A binder for this site on dephospho-CoA kinase had to deal with a surface of mixed chemistry: a largely hydrophobic strand, a loop carrying an acid, and neighbouring helices where aliphatic side chains lay among charged ones. Burying such a surface meant covering the nonpolar parts without leaving polar groups unpartnered. All structures and changes in binding described here came from computational prediction, and none was measured at the bench.

The target sequence was: MMLIGLTGGIASGKSLVAEELKRLGAHLIDADEIAREVVKRGLPAYNEIVKEFGEKILNPDKTINRKVLGNIVFSNTELRRRLERITHPKIRKKIDKYIKEIKGRNPDAIIVVDAVG

The starting antibody Fv was: VH: QVQLQESGPGLVKPSETLSLTCTVSGYSIKKLRMWGWIRQPPGKGLEWIGSIIQLFGTYYNPSLKTRVTISVDTSKNQFSLKLSSVTAADTAVYYCARLPAIVLWKGKPRYVYFDIWGQGTMVTVSS VL: QSALTQPPSASGSPGQSVTISCTGTSSNIGGYDSVSWYQQHPGKAPKLMIYEVSERPSGVPDRFSGSKSGNTASLTVSGLQAEDEADYYCSSDDDSGNIVFGGGTKLTVL

Numbering ran sequentially along each chain, without an antibody numbering scheme. Antibody residues are labelled heavy or light, and all others belong to the target. Each mutant was made from the incumbent, the best design up to that point, and compared with it.

The first mutant combined heavy Leu55 to Trp with light Tyr32 to Trp, and it ranked better. In CDR-H2, the leucine had only grazed the target's Met1 and Leu3, whereas the tryptophan lay against Met2, Glu20 and Leu24. Heavy Thr58 also picked up Met1. In CDR-L1, light Trp32 rested on Arg92 as the tyrosine had. The wider nonpolar coverage at heavy 55 was a plausible source of the gain, but the two mutations were not separated. Both were carried forward.

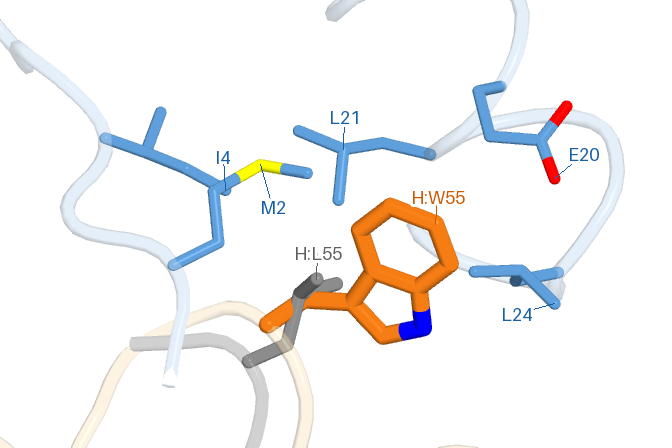
Heavy Leu55 to Trp near the target's Met2, Glu20, Leu21 and Leu24, with the old side chain in gray, the new one in orange and target residues in blue. Here and below, any dashes link polar atoms that lie close in one sampled model; some don't hold up in repeat predictions, and the text doesn't count them.

With heavy Lys106 to Phe, in CDR-H3, predicted affinity rose sharply. The lysine had touched Ala115, just past the end of the target strand. The phenylalanine settled against Ala31 and Asp114 and made a backbone hydrogen bond with Val113, while heavy Trp55 lost its contact with Met2. A rigid, nonpolar ring probably filled this spot better than a flexible cation and steadied the backbone pairing. This mutant became the incumbent.

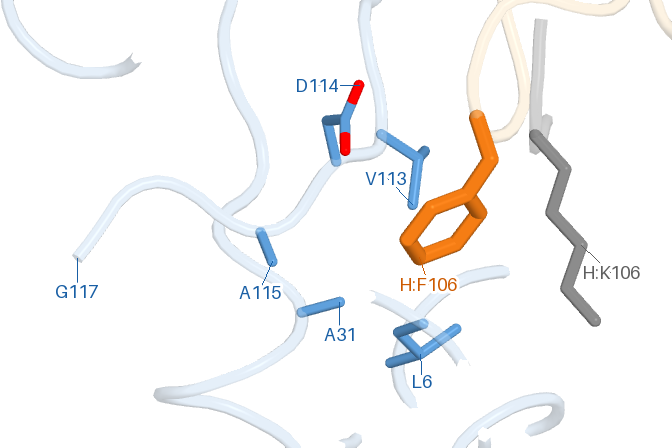
Heavy Lys106 to Phe among the target's Ala31, Val113, Asp114 and Ala115.

Heavy Phe106 to Met, together with heavy Gly107 to Ala, ranked worse. Methionine kept the backbone bond to Val113 and the contact with Asp114, but did not reach Ala31. The glycine had brushed Asp114, and the alanine had no lasting partner. Either the missing ring or the reduced backbone freedom at heavy 107 could have been responsible, and neither mutation was kept.

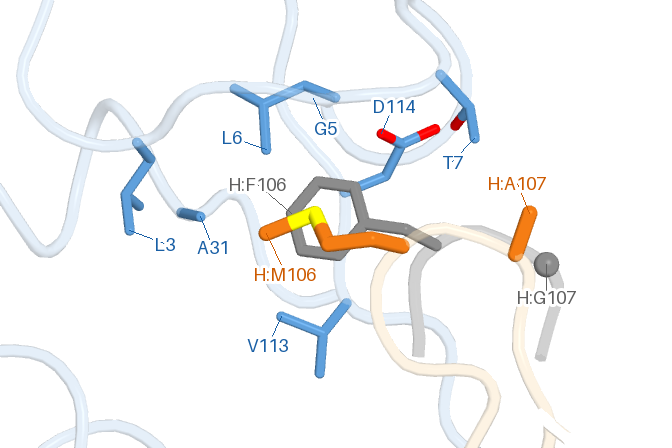
Heavy Phe106 to Met and heavy Gly107 to Ala, shown with the target's Ala31, Val113 and Asp114.

The pairing of heavy Leu104 to Ile and light Gly31 to Ser was predicted to be neutral. Like leucine, isoleucine formed backbone hydrogen bonds with Ile111 and Val113 and leaned on Val112. Light Ser31 preserved the glycine's backbone bond to Arg92. These hydrogen bonds did not involve the antibody's side chains, which may explain the tolerance for modest substitutions. The incumbent stayed.

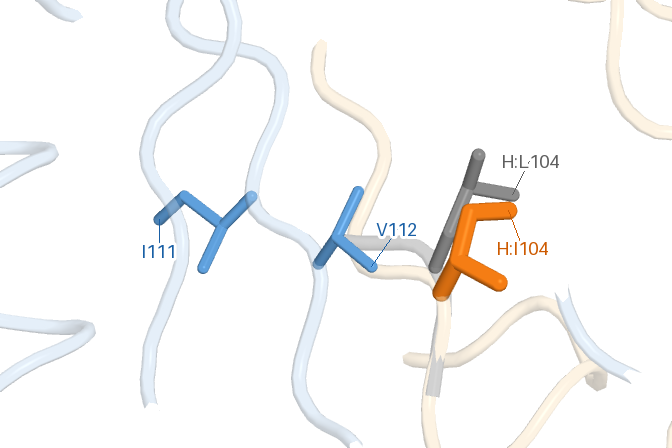
Heavy Leu104 to Ile beside the target's Ile111 and Val112.

For heavy Tyr111 to Arg, the predicted effect was negative. The tyrosine, in CDR-H3, had hydrogen bonded to Asp96 on a target helix. Arginine might have been expected to pair with that acid, but it ended up near the like charge of Lys103, and heavy Val103 lost contact with the target's Ile111. The mutation apparently traded a hydrogen bond for repulsion, and it was dropped.

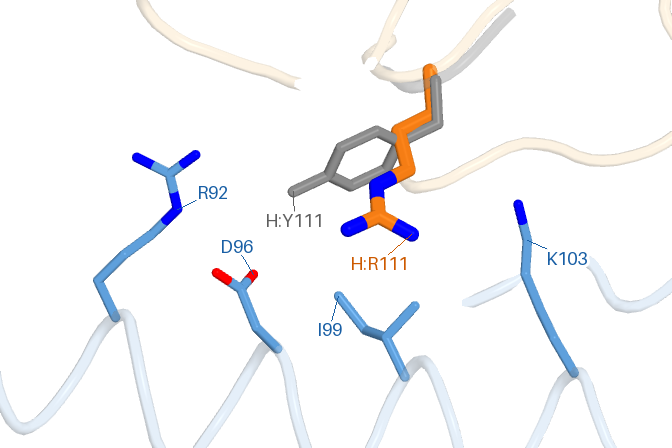
Heavy Tyr111 to Arg with the target's Arg92, Asp96, Ile99 and Lys103.

Heavy Ala101 to Val and heavy Val103 to Trp together ranked far worse. The alanine had sat at the edge of contact with Pro107 and Ala109, and the valine had fitted against Ile99 and Ile111, where helix met strand. The mutant could not be placed reliably on the target, so its contacts were unreadable. Crowding by the larger side chains was a reasonable guess, and the incumbent stood.

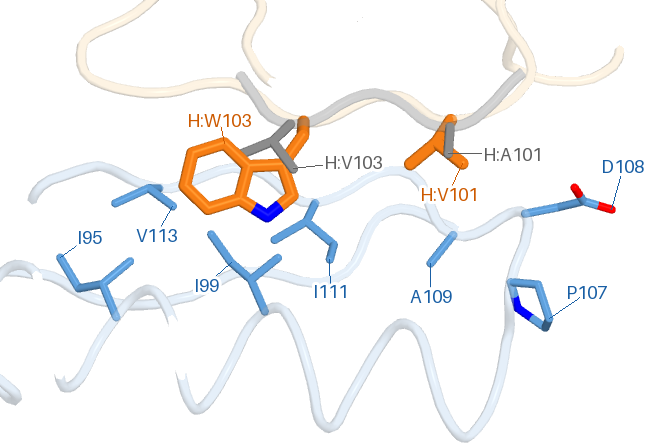
Heavy Val103 to Trp and heavy Ala101 to Val, overlaid on the incumbent's pose, with the target's Ile99, Pro107, Ala109 and Ile111.

Predicted affinity was much lower for the combination of heavy Ala101 to Tyr, heavy Tyr111 to Met and light Trp32 to Asp. Heavy Tyr101 reached Lys103, but heavy Met111 offered no replacement for the hydrogen bond to Asp96. Light Asp32 hardly met Arg92, despite their opposite charges, where the tryptophan had rested against it. The antibody shifted, losing the contact of heavy Val103 with Ile111 and the bond from light Gly31 to Arg92. The loss could not be assigned to any one mutation, and all were discarded.

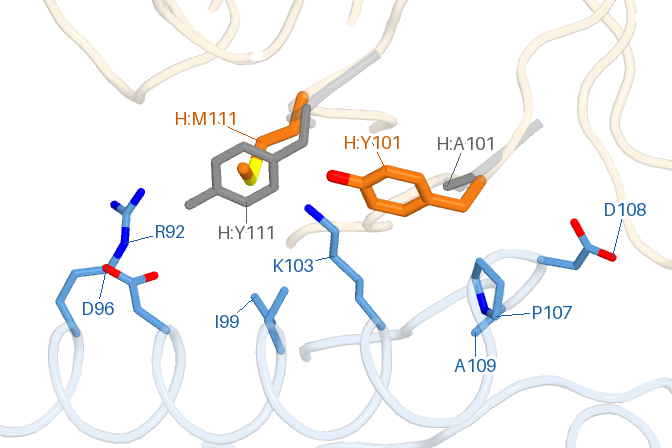
Heavy Ala101 to Tyr and heavy Tyr111 to Met near the target's Asp96, Lys103, Pro107 and Ala109.

Changing heavy Trp105 to Arg and light Gly31 to Asp was predicted to be strongly deleterious. The indole had spanned Arg92, Ile95, Ile99 and Val113, bridging helix and strand, and the glycine backbone had bonded to Arg92. No dependable binding geometry emerged for the mutant. A cation in a largely nonpolar recess beside Arg92 seemed a poor match, although the aspartate may also have contributed. The incumbent was retained.

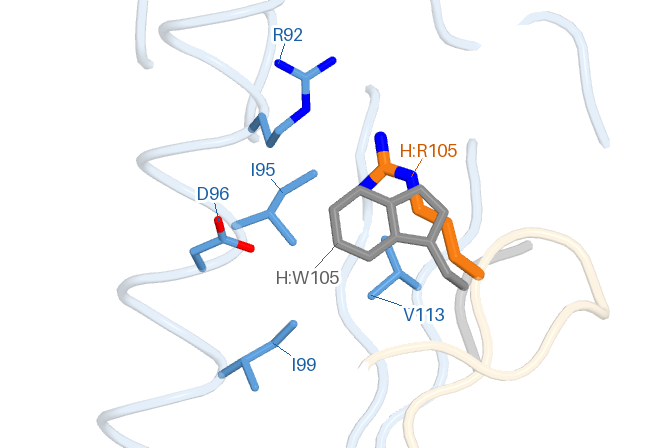
Heavy Trp105 to Arg among the target's Arg92, Ile95, Ile99 and Val113.

Heavy Phe106 to Ser lowered predicted affinity. Serine kept the backbone bond to Val113 and added a hydrogen bond to the backbone of Ala115, but gave up the ring's contacts with Ala31 and Asp114. This single mutation suggested that the buried surface was worth more than the new polar interaction. Phenylalanine remained.

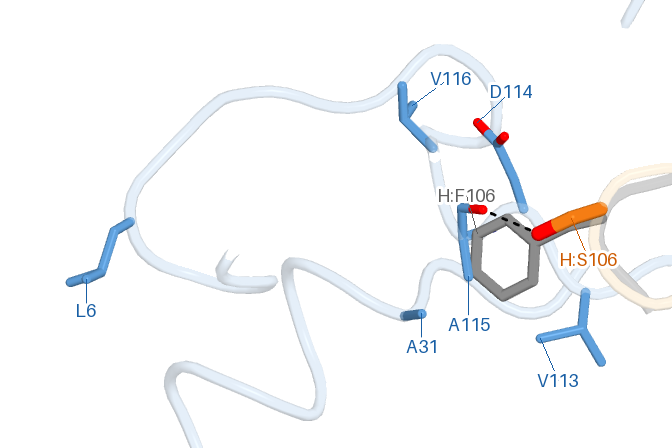
Heavy Phe106 to Ser with the target's Ala31, Val113, Asp114 and Ala115.

A mutant carrying heavy Phe56 to Gly and heavy Pro100 to Arg ranked far worse. The CDR-H2 phenylalanine had covered Leu21, while the CDR-H3 proline had only skimmed Asp108. The mutant's placement was too uncertain to show whether arginine found that acid. Removing a hydrophobic contact and releasing the proline's restraint on the loop were both possible causes, and neither change was adopted.

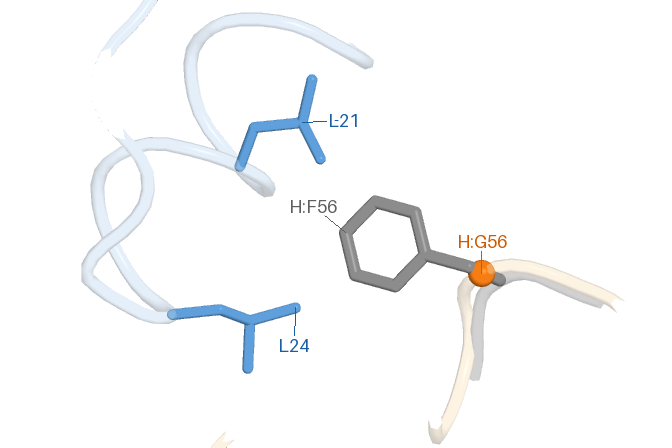
Heavy Phe56 to Gly, overlaid on the incumbent's pose, near the target's Leu21 and Leu24.

When heavy Arg33 to Leu was made alone, predicted affinity fell steeply. This CDR-H1 arginine had lain against Asp108 and hydrogen bonded to its backbone. Leucine could supply neither that side-chain donor nor a complementary charge, and the model no longer settled on a credible complex. The result pointed to a need for a polar partner at this target loop, and the arginine was kept.

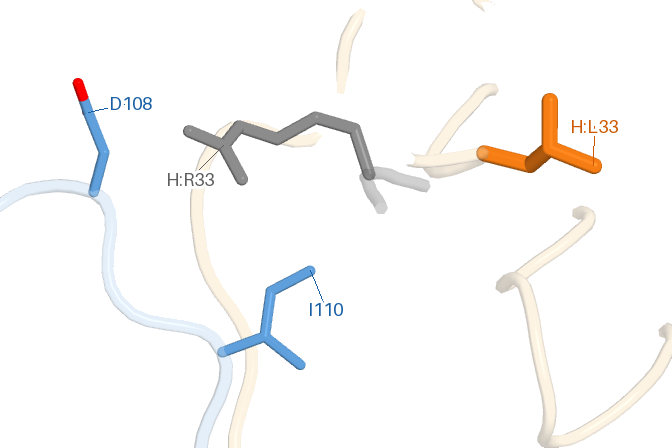
Heavy Arg33 to Leu, overlaid on the incumbent's pose, beside the target's Asp108 and Ile110.

Heavy Leu104 to Gly with light Gly31 to Ser had a large negative predicted effect. The leucine had paired with the backbone of Ile111 and Val113 and touched Val112, but the mutant's position on the target was unresolved. Because light Ser31 had been tolerated earlier, the glycine was the likelier cause. It removed the nonpolar side chain and probably made an extended strand harder to hold. The incumbent was unchanged.

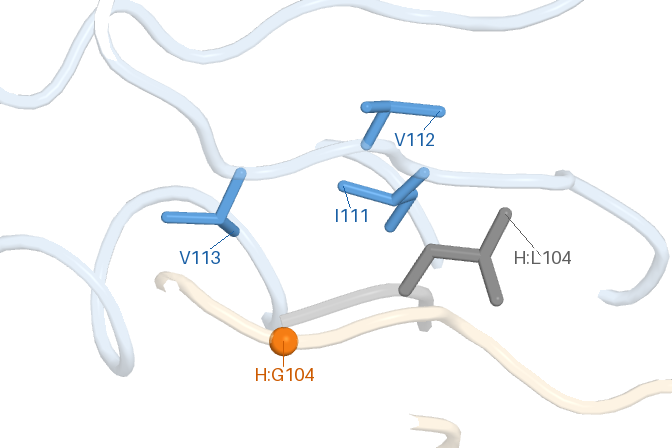
Heavy Leu104 to Gly, overlaid on the incumbent's pose, along the target's Ile111, Val112 and Val113.

Heavy Leu104 to Glu plus light Gly31 to Asp also ranked far worse. Again there was no trustworthy complex to inspect. Glutamate would have put a charge where leucine had met the hydrophobic Val112, a likely desolvation cost. However, light Asp31 was never tested alone and appeared only in mutants that ranked far worse, so the cause remained ambiguous. Both mutations were set aside.

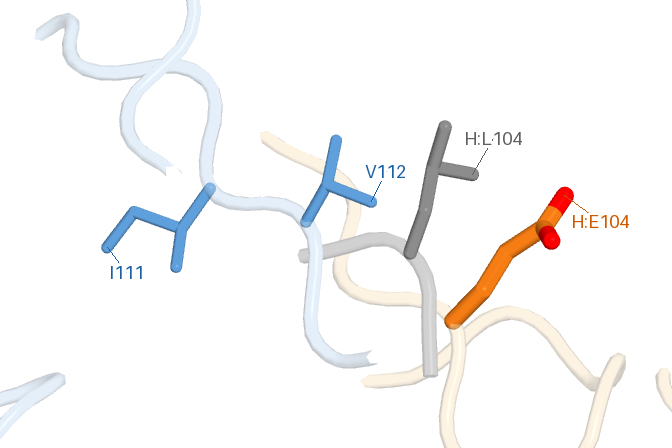
Heavy Leu104 to Glu next to the target's Ile111 and Val112.

On its own, heavy Leu104 to Ile left predicted affinity about the same. The backbone bonds to Ile111 and Val113 and the contact with Val112 all persisted. Elsewhere, heavy Trp55 gained Leu21 and heavy Leu32 lost Leu24. Either branched aliphatic residue appeared to suit the position, and the incumbent held.

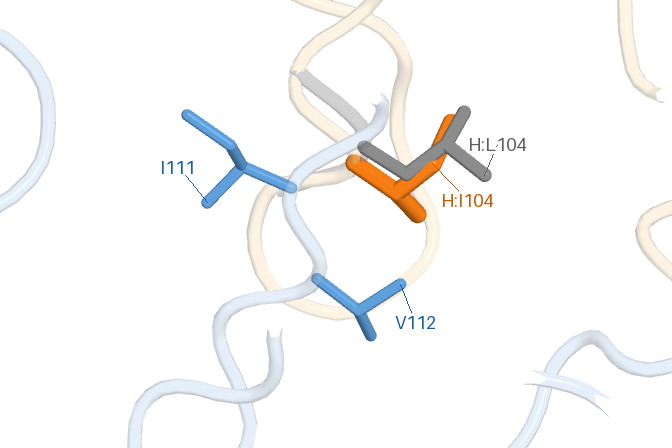
Heavy Leu104 to Ile, as a single mutation, with the target's Ile111 and Val112.

The combination of heavy Ile102 to Leu and heavy Phe106 to Leu was predicted to be deleterious. Heavy Leu102 reproduced the contact with Ile110 and the backbone bond to Ile111. Heavy Leu106 still bonded to Val113 and touched Asp114 and Ala115, but missed Ala31, as lysine, methionine and serine had. That pattern implicated the loss of the ring, though a cost at heavy 102 was not excluded. The mutant was not retained.

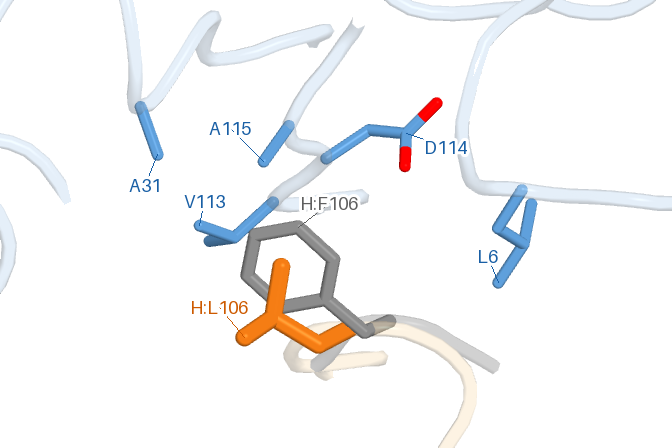
Heavy Phe106 to Leu among the target's Ala31, Val113, Asp114 and Ala115.

With heavy Leu32 to Arg, heavy Leu104 to Ile and heavy Tyr113 to Leu, predicted affinity was higher. In CDR-H1, heavy Leu32 had touched Leu24 and Ile110. The new arginine instead lay against Asp108 and bonded to its backbone, taking over from heavy Arg33, which lost those contacts. Heavy Met34 now met Ile110, and heavy Trp55 gained Leu21 and Ala26. Heavy Ile104 kept its backbone bonds but not the Val112 contact, and neither residue at heavy 113 engaged the target consistently. Since the isoleucine alone had been neutral, the rearrangement around CDR-H1 was a plausible explanation, though it was not isolated. All three mutations were kept.

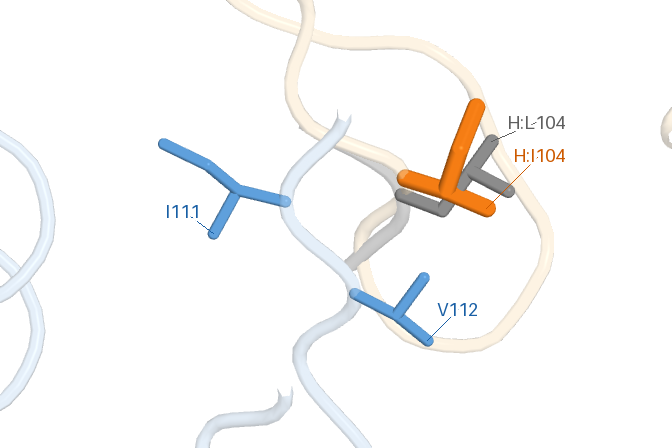
Heavy Leu104 to Ile, from the triple mutant, beside the target's Ile111 and Val112.

This last mutant was the best overall, ranking far better than the start with a confidently predicted interface. It carried heavy Arg32, Trp55, Ile104, Phe106 and Leu113, along with light Trp32.

Its sequence was: VH: QVQLQESGPGLVKPSETLSLTCTVSGYSIKKRRMWGWIRQPPGKGLEWIGSIIQWFGTYYNPSLKTRVTISVDTSKNQFSLKLSSVTAADTAVYYCARLPAIVIWFGKPRYVLFDIWGQGTMVTVSS VL: QSALTQPPSASGSPGQSVTISCTGTSSNIGGWDSVSWYQQHPGKAPKLMIYEVSERPSGVPDRFSGSKSGNTASLTVSGLQAEDEADYYCSSDDDSGNIVFGGGTKLTVL

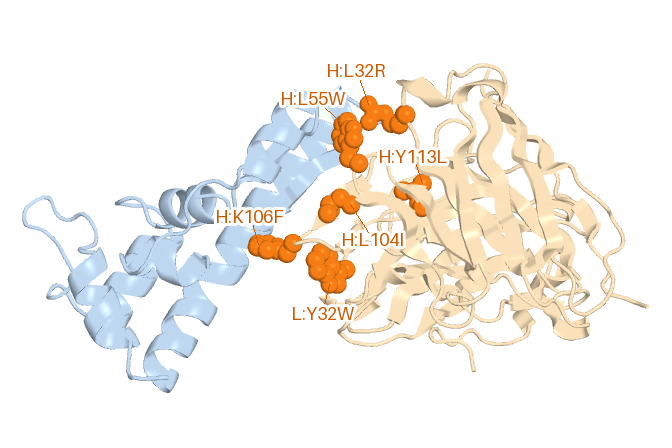
The whole final complex, with the target in pale blue, the antibody in pale orange and side chains that differ from the start as orange spheres.

Taken together, the predictions favored a CDR-H3 that paired its backbone with the target from Pro107 to Val113 and presented hydrophobic side chains along the way. That meant leucine or isoleucine at heavy 104 and, most clearly, phenylalanine at heavy 106, reaching Ala31. Compact heavy Ala101 and Val103 and the broad heavy Trp105 were supported only by combined mutations. Around this core, the models favored aromatics at heavy 55 and 56 over the Leu21 patch, a CDR-H1 arginine at Asp108, tyrosine at heavy 111 for Asp96, and an aromatic at light 32 against Arg92. They disfavored smaller or nonaromatic residues at heavy 106, leucine in place of heavy Arg33, and a cation at heavy 111 near Lys103. With less certainty, they also argued against added bulk at heavy 101 and 103, glycine at heavy 56 or 104, charge at heavy 104 or 105, and aspartate at light 31 or 32.